A nanobody against a LuxR-type helix-turn-helix protein

The target was an HTH luxR-type domain-containing protein from Actinomycetes, and the sequence used may represent only one domain of it.

Target sequence: MSPPARTRGSEPEAGPGPSPARPPVSRGARDLRGLTGPERETLKLVGLGLSNQEICARLHISMPTTKTHIGRLLAKLGARDRAQLVIVAYENGLVG

Starting nanobody sequence: EVQLVESGGGLVQAGGSLRLSCVASGIDIEDDIMAWYRQPPGNERDWVATIYDEVTLYADSVKGRFTVSRDNAKNTLYLQMNSLEPEDTATYYCWDSDNDIWGQGTLVTVSS

A model of the two together, with the target as the first chain:
């Protein structure tokens, strides 16, 4: 049996351990206009599934700079984790 | 060998306080997006708080009452819970979002 991310809940879900709670119903309402250019670029790459190391390589920036961008994205977008950043990127058409 | 272990749960009266700990082993959590979730009995898991570097975020239901923090030297994540209410009763889990690793959970019961 999988760890709590996948199978303990009341839903037929995937993944090891329990799934995160479903985010609040406010999809597509998150405004990207508050993001700087580098933050938007970082969000797009997060949405494409790149790790922080891969983002560093792609954008030719340092790991501290990448972490700063990720932190700013979490705060400005009210995203609780990386998966929510992926959702925001998708819902705003940055990936697809 | 990689694991997150929560502790500090227990029975507490409404209005009381608890501090939960989440000790990581086998990984370094300093640079990861870490979170606390909780699962009330018979309900879905709900997000509580997130910490990443200097950034903290909280669910509206716990803002001003709960504080997430990190002690990198001890590789430990904390959740300080004040002004506890019966609706805070749940199993609390820590989560390393970057590695997708969950702890086993620690039960918090808030009696009225």
């Amino acid at each position: 049996m999988s760890p709590p991310a996948r199978t303990r809940g009341s839903e037929p879900e995937a993944g090891p351990g329990p799934s995160p709670a479903r985010p609040p119903v406010s999809r597509g309402a998150r405004d990207l206009r508050g993001l700087t250019g580098p933050e938007r670029e970082t969000l797009k790459l997060v949405g494409l599934g790149l790790s922080n190391q891969e983002i560093c390589a792609r954008l030719h920036i340092s790991m501290p700079t990448t972490k700063t961008h990720i932190g700013r994205l979490l705060a400005k977008l009210g995203a609780r984790d990386r998966a929510q950043l992926v959702i925001v990127a998708y819902e705003n058409g940055l990936v697809g | 060998e990689v694991q997150l272990v929560e502790s500090g749960g227990g029975l507490v009266q409404a209005g009381g306080s608890l501090r939960l700990s989440c000790v990581a082993s086998g990984i370094d959590i300093e640079d990861d997006i870490m979170a606390w979730y909780r699962q009330p009995p018979g309900n879905e898991r709900d997000w509580v708080a997130t910490i990443y570097d200097e950034v903290t975020l909280y669910a509206d239901s716990v803002k001003g009452r709960f504080t997430v923090s990190r002690d990198n030297a001890k590789n430990t994540l904390y959740l300080q819970m004040n002004s506890l209410e019966p609706e805070d009763t749940a199993t609390y889990y820590c989560w390393d979002s970057d590695n997708d690793i969950w702890g086993q959970g620690t039960l918090v019961t808030v009696s009225s």

The site comprised a helix bearing target Lys67, Ile70, Gly71 and Leu74, a loop bearing Arg80 and Asp81, and Arg82 in the following helix. Numbering ran sequentially along each chain, without an antibody scheme. All structures and binding effects described here were computed, not measured.

In the starting model, binder Tyr52, Val55 and Leu57 of CDR2 covered the first of these helices, while Trp47 and Thr50 met target Arg80. Binder Asp31 paired with target Lys67, Ile33 lay against target Leu74, Asp81 and Arg82, and Trp95 rested on target Asp81. Each mutant was built from, and compared with, the best design so far, called the reference.

The edit p.Asp98Leu rendered the binder far less potent in predicted binding. Binder Asp98, in CDR3, had only grazed target Arg82, and the mutant could not be placed reliably on the target. So small a contact hardly explained the loss, although a carboxylate may have suited the nearby positive charge better than leucine did.

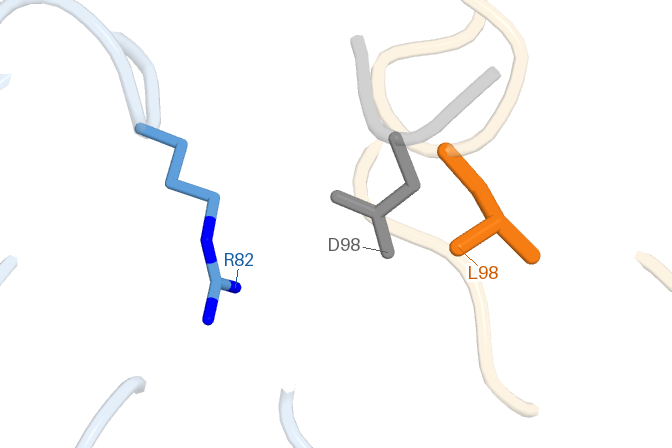
The p.Asp98Leu mutant is overlaid on the reference pose near target Arg82, with the old side chain gray, the new one orange and target residues blue. Dashes in these pictures mark polar contacts in a single prediction; the description keeps to bonds found in a majority of the models.

In the p.Thr50Ile/p.Asp100Glu mutant, predicted recognition of the target was much poorer. Binder Thr50 had packed against target Arg80 and hydrogen-bonded to its backbone, whereas Asp100 had no stable partner. No dependable pose emerged. Isoleucine lacks threonine's hydroxyl, making the lost bond a plausible cause, but the edits were not separated.

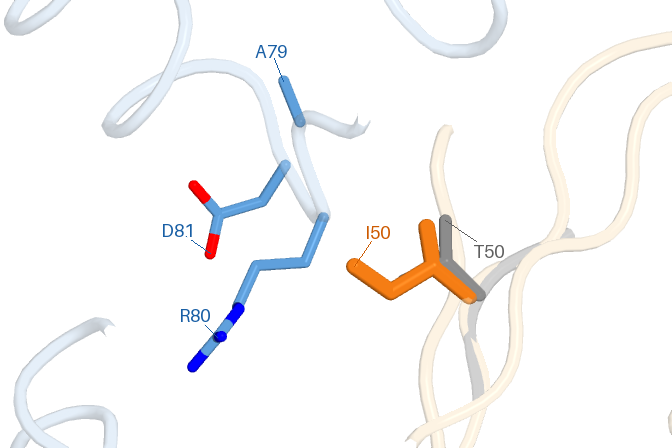
The p.Thr50Ile edit is laid onto the reference pose beside target Ala79, Arg80 and Asp81.

For the complex, p.Asp31Leu/p.Tyr52Val was predicted to be an affinity-reducing change. Binder Asp31 had formed a salt bridge with target Lys67, and the Tyr52 ring had spanned target Lys67, Ile70, Gly71 and Leu74. The mutant's placement was uncertain. Leucine cannot pair with a charge and valine covers less surface than tyrosine, so either edit could have contributed.

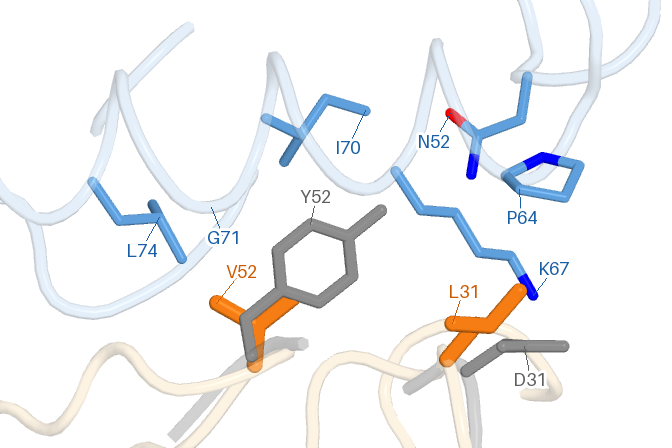
The p.Asp31Leu/p.Tyr52Val edits appear with target residues including Lys67, Ile70, Gly71 and Leu74.

Due to p.Ser97Pro/p.Asp100His, the modelled interaction was undermined. Binder Ser97 had only brushed target Asp81 and Arg82, Asp100 had held no steady contact, and the mutant lacked a trustworthy pose. The contacts offered little explanation, though proline might have bent CDR3 unfavorably by restricting its backbone.

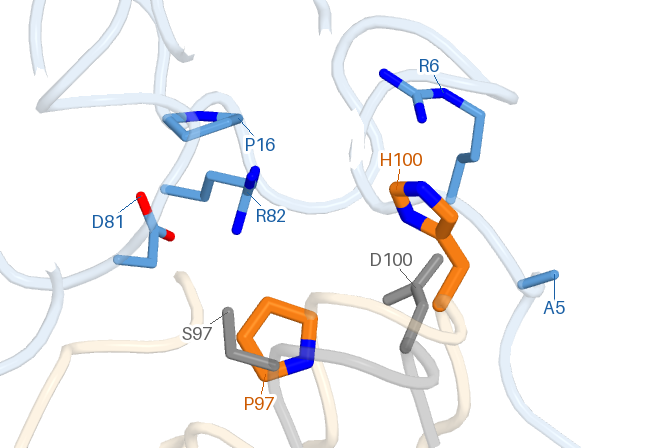
The p.Ser97Pro/p.Asp100His edits are shown with target residues including Asp81 and Arg82.

On its own, p.Asp31Leu was predicted to make the binder far less potent, and again no reliable pose was found. This isolated the CDR1 position: leucine is close to aspartate in size but uncharged, which suggested that the salt bridge to target Lys67 mattered. Why the earlier double mutant lost less was unclear.

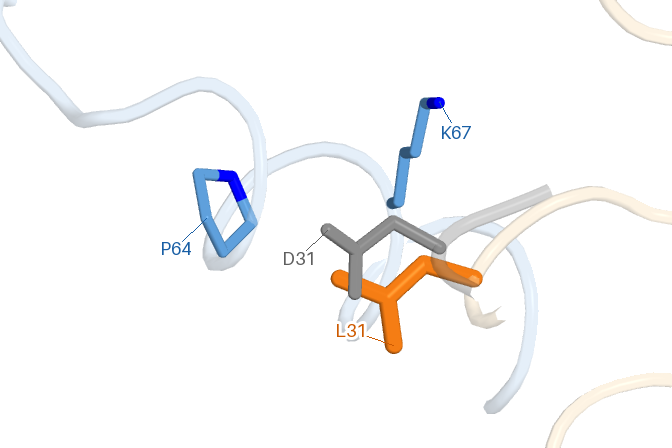
The p.Asp31Leu edit is shown near target Pro64 and Lys67.

With p.Thr50Glu/p.Trp95Tyr, computed recognition was much poorer. Binder Thr50 had gripped the backbone of target Arg80 and Trp95 had packed on target Asp81, but the mutant could not be positioned with confidence. Glutamate might seem a natural partner for arginine, yet it may have been too long here, or too near target Asp81. The smaller ring at binder position 95 could equally have been responsible.

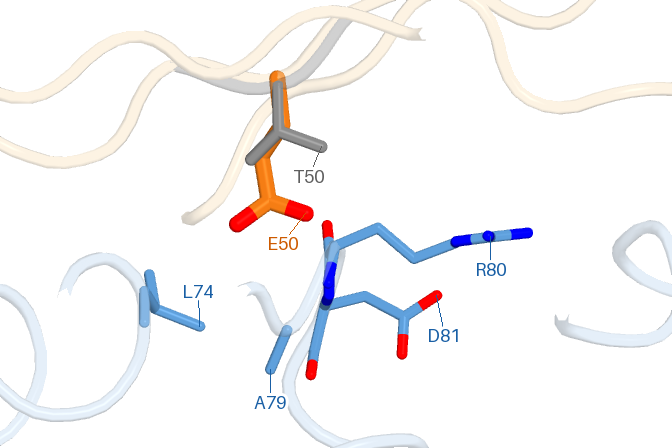
The p.Thr50Glu edit is superposed on the reference pose with target Leu74, Ala79, Arg80 and Asp81.

The pair p.Ser97Asp/p.Asp100Asn was strongly affinity-enhancing in the prediction. Where binder Ser97 had scarcely reached the target, Asp97 hydrogen-bonded to the backbone of target Arg82. The pose shifted, and binder Val55 gained packing against target Ala75. Asn100, like the aspartate before it, had no stable contact. A carboxylate is a good acceptor for a backbone NH, so the new bond was an attractive explanation, although neither edit was tested alone. This mutant became the reference.

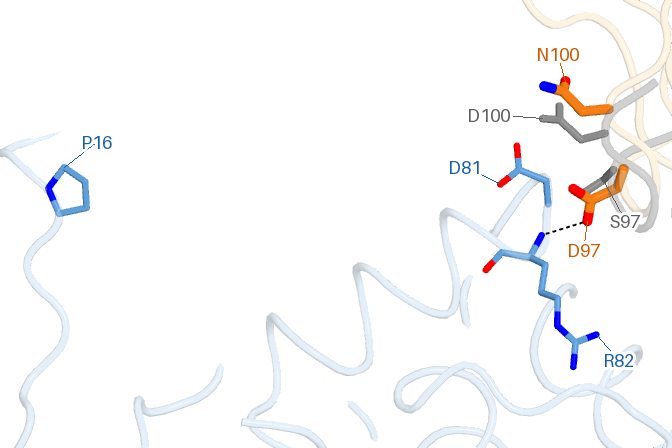
The p.Ser97Asp/p.Asp100Asn edits are drawn with target Pro16, Asp81 and Arg82.

Through p.Asp53Glu, the predicted interaction was reinforced. Binder Asp53, in CDR2, had been at the very edge of contact with target Lys67 and Thr68, whereas Glu53 packed against Lys67. The extra methylene probably supplied reach while keeping a charge suited to lysine, though no new salt bridge was seen. The reference now carried this edit along with Asp97 and Asn100.

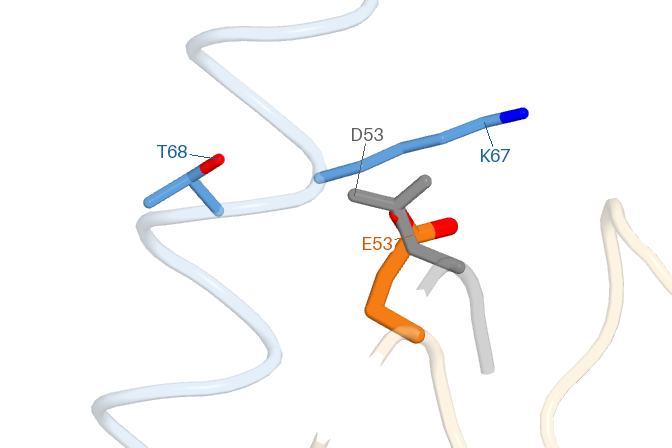
The p.Asp53Glu edit is shown beside target Lys67 and Thr68.

The edit p.Tyr52Arg left the binder far less potent by prediction. In the current reference, binder Tyr52 hydrogen-bonded to target Asn52 as well as covering target Lys67, Ile70, Gly71 and Leu74. The mutant had no convincing pose. A flat ring can lie close over a helix where glycine leaves room; flexible arginine probably fitted less well and would have brought a positive charge near Lys67.

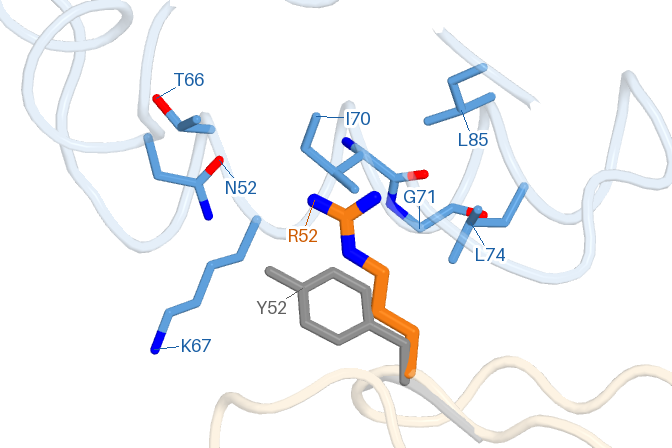
The p.Tyr52Arg mutant is overlaid on the reference pose with target residues including Asn52, Lys67, Ile70, Gly71 and Leu74.

In the p.Ile33Leu/p.Val55Thr mutant, modelled recognition was much poorer. Binder Leu33 kept isoleucine's contacts with target Leu74 and Asp81 but lost Arg82. Binder Thr55 retained valine's packing on target Gly71 and Ala75 and added a hydrogen bond to the Gly71 backbone. The pose moved, ending a close approach between the like charges of binder Asp97 and target Asp81. These apparent gains did not compensate, perhaps because the branching of Ile33 or the nonpolar surface of Val55 mattered more.

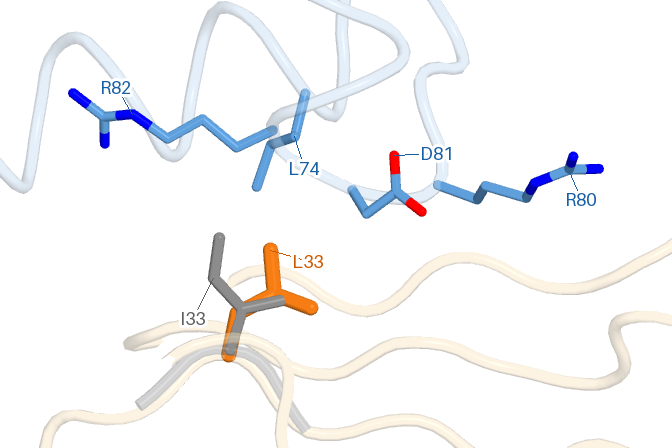
For p.Ile33Leu, the reference binder is laid onto the mutant pose near target Leu74, Arg80, Asp81 and Arg82.

For the bound nanobody, p.Glu53Asp/p.Asp97Gly was expected to reduce affinity sharply. The pose shifted, binder Asp53 again only skimmed target Lys67, and Gly97 made no lasting contact, giving up the bond to the target Arg82 backbone. The first edit merely undid a more modest gain, so glycine probably added to the loss. The bond made by Asp97 thus seemed worth its proximity to target Asp81.

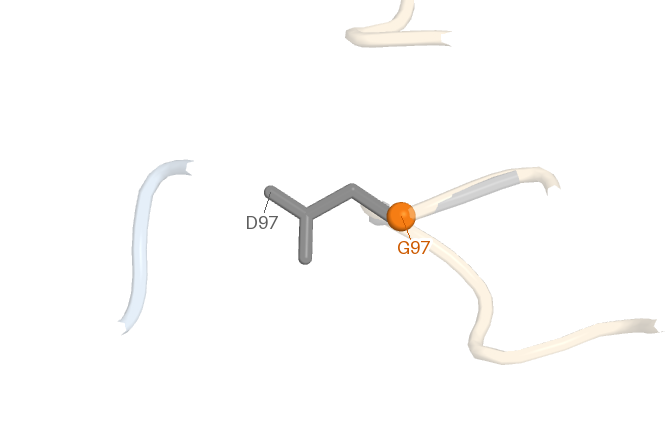
For p.Asp97Gly, the reference binder is laid onto the mutant pose, with no target residue near enough to draw.

Owing to p.Tyr52His/p.Asp97Ile, the computed interaction was severely undermined, and no pose could be trusted. Histidine is aromatic but shorter than binder Tyr52, so it might not have both covered the target helix and reached target Asn52. Isoleucine's side chain could not replace the bond from binder Asp97 to target Arg82. Their separate costs remained unknown.

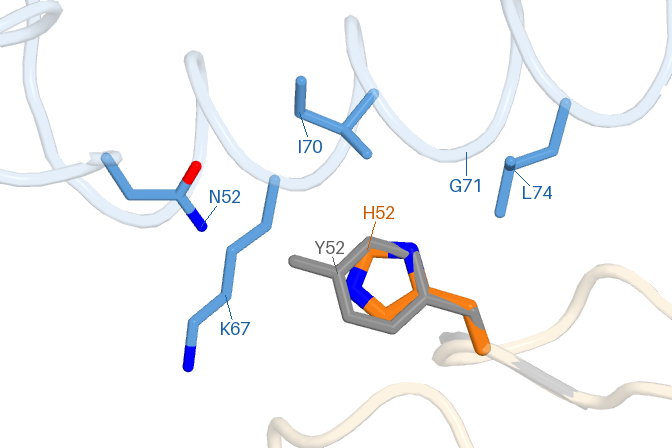
The p.Tyr52His edit is superposed on the reference pose with target Asn52, Lys67, Ile70, Gly71 and Leu74.

Together, p.Thr50Val/p.Tyr52Ser rendered the binder far less potent in the model, leaving its placement unresolved. Valine kept the shape of binder Thr50 without the hydroxyl suited to the target Arg80 backbone. Serine kept a hydroxyl at binder position 52 without the ring that had lain along the target helix. Each preserved only part of the original chemistry, and either might have caused the decline.

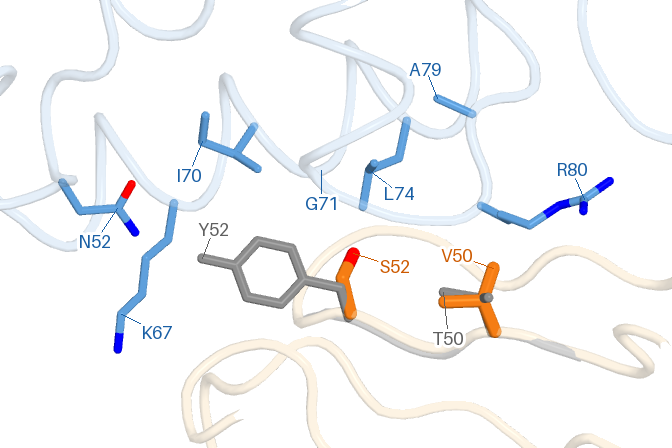
The p.Thr50Val/p.Tyr52Ser mutant is overlaid on the reference pose with target residues including Asn52, Ile70, Leu74 and Arg80.

In the p.Leu57Asn mutant, predicted recognition was much poorer. Binder Leu57 had packed against target Leu74; Asn57 instead hydrogen-bonded to the backbone of target Leu74 and Ala79, in a shifted pose. An amide must shed water to form such bonds, and they apparently did not repay the loss of hydrophobic contact between two leucines.

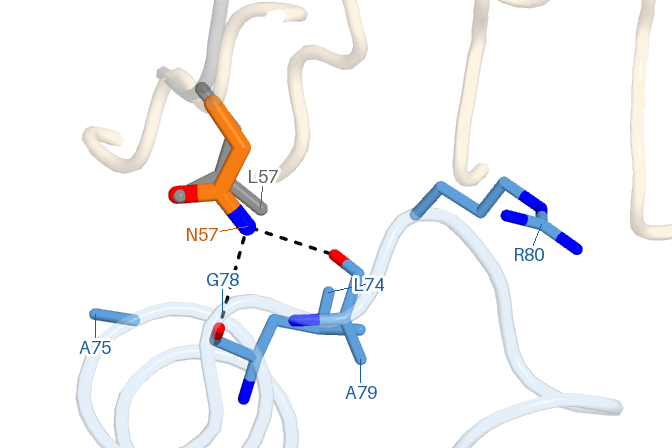
The p.Leu57Asn edit is shown with target Leu74, Ala75, Gly78, Ala79 and Arg80.

For the complex, p.Trp95Asn was modelled as a strongly affinity-reducing change. Binder Trp95 had rested against target Asp81, whereas the much smaller Asn95 found no steady partner. The broad indole ring probably filled space at the base of CDR3 that asparagine left empty.

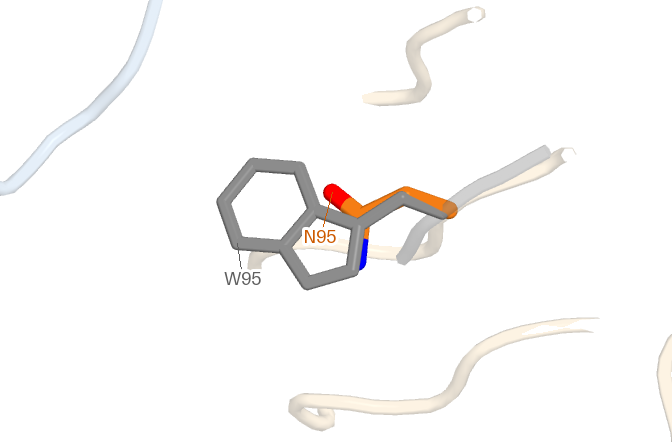
For p.Trp95Asn, the reference binder is laid onto the mutant pose, with no target residue within drawing range.

Due to p.Trp95Arg, the predicted interaction was greatly weakened. Binder Arg95 exchanged tryptophan's packing on target Asp81 for a salt bridge to it, and binder Asp31 gained packing on target Lys67. Read alongside the asparagine mutant, this suggested that the position needed a large, rigid ring more than a complementary charge.

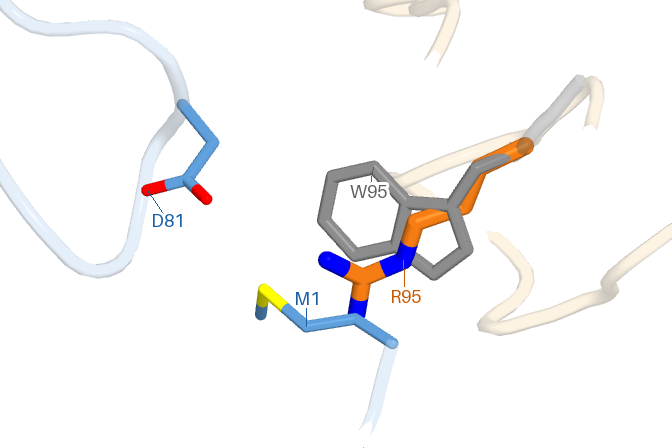
For p.Trp95Arg, the reference binder is laid onto the mutant pose with target Met1 and Asp81.

The best design overall carried p.Asp53Glu/p.Ser97Asp/p.Asp100Asn. It was predicted to bind far better than the starting nanobody, with a confidently modelled interface.

Final sequence: EVQLVESGGGLVQAGGSLRLSCVASGIDIEDDIMAWYRQPPGNERDWVATIYEEVTLYADSVKGRFTVSRDNAKNTLYLQMNSLEPEDTATYYCWDDDNNIWGQGTLVTVSS

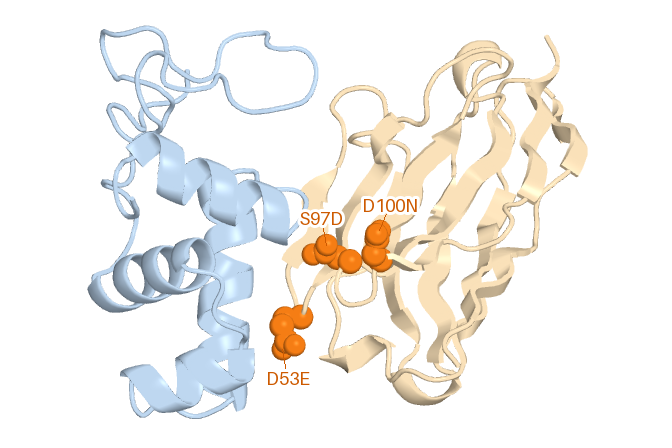
The whole final complex is shown with the target pale blue, the binder pale orange and side chains differing from the start as orange spheres.

Against this target, the predictions favored acidic side chains around target Lys67: binder Asp31 for the salt bridge and the longer Glu53 for reach. Along the rest of that helix they favored Tyr52, with its ring and hydroxyl, and hydrophobic Leu57 against target Leu74. Binder Ile33 and Val55 also packed there, although they were only tested together.

Around target Arg80 to Arg82, the models favored bulky, aromatic Trp95 and backbone hydrogen bonds from Thr50 and Asp97, the evidence for those two coming from paired edits. Binder Trp47 packed on Arg80 but was never varied, and Asn100 was carried along without a clear role. The changes to avoid were leucine in place of binder Asp31 or Asp98, loss of the Tyr52 side chain, and polar or charged replacements for Leu57 or Trp95. At those last two positions, new hydrogen bonds or a salt bridge did not make up for lost packing in predicted binding.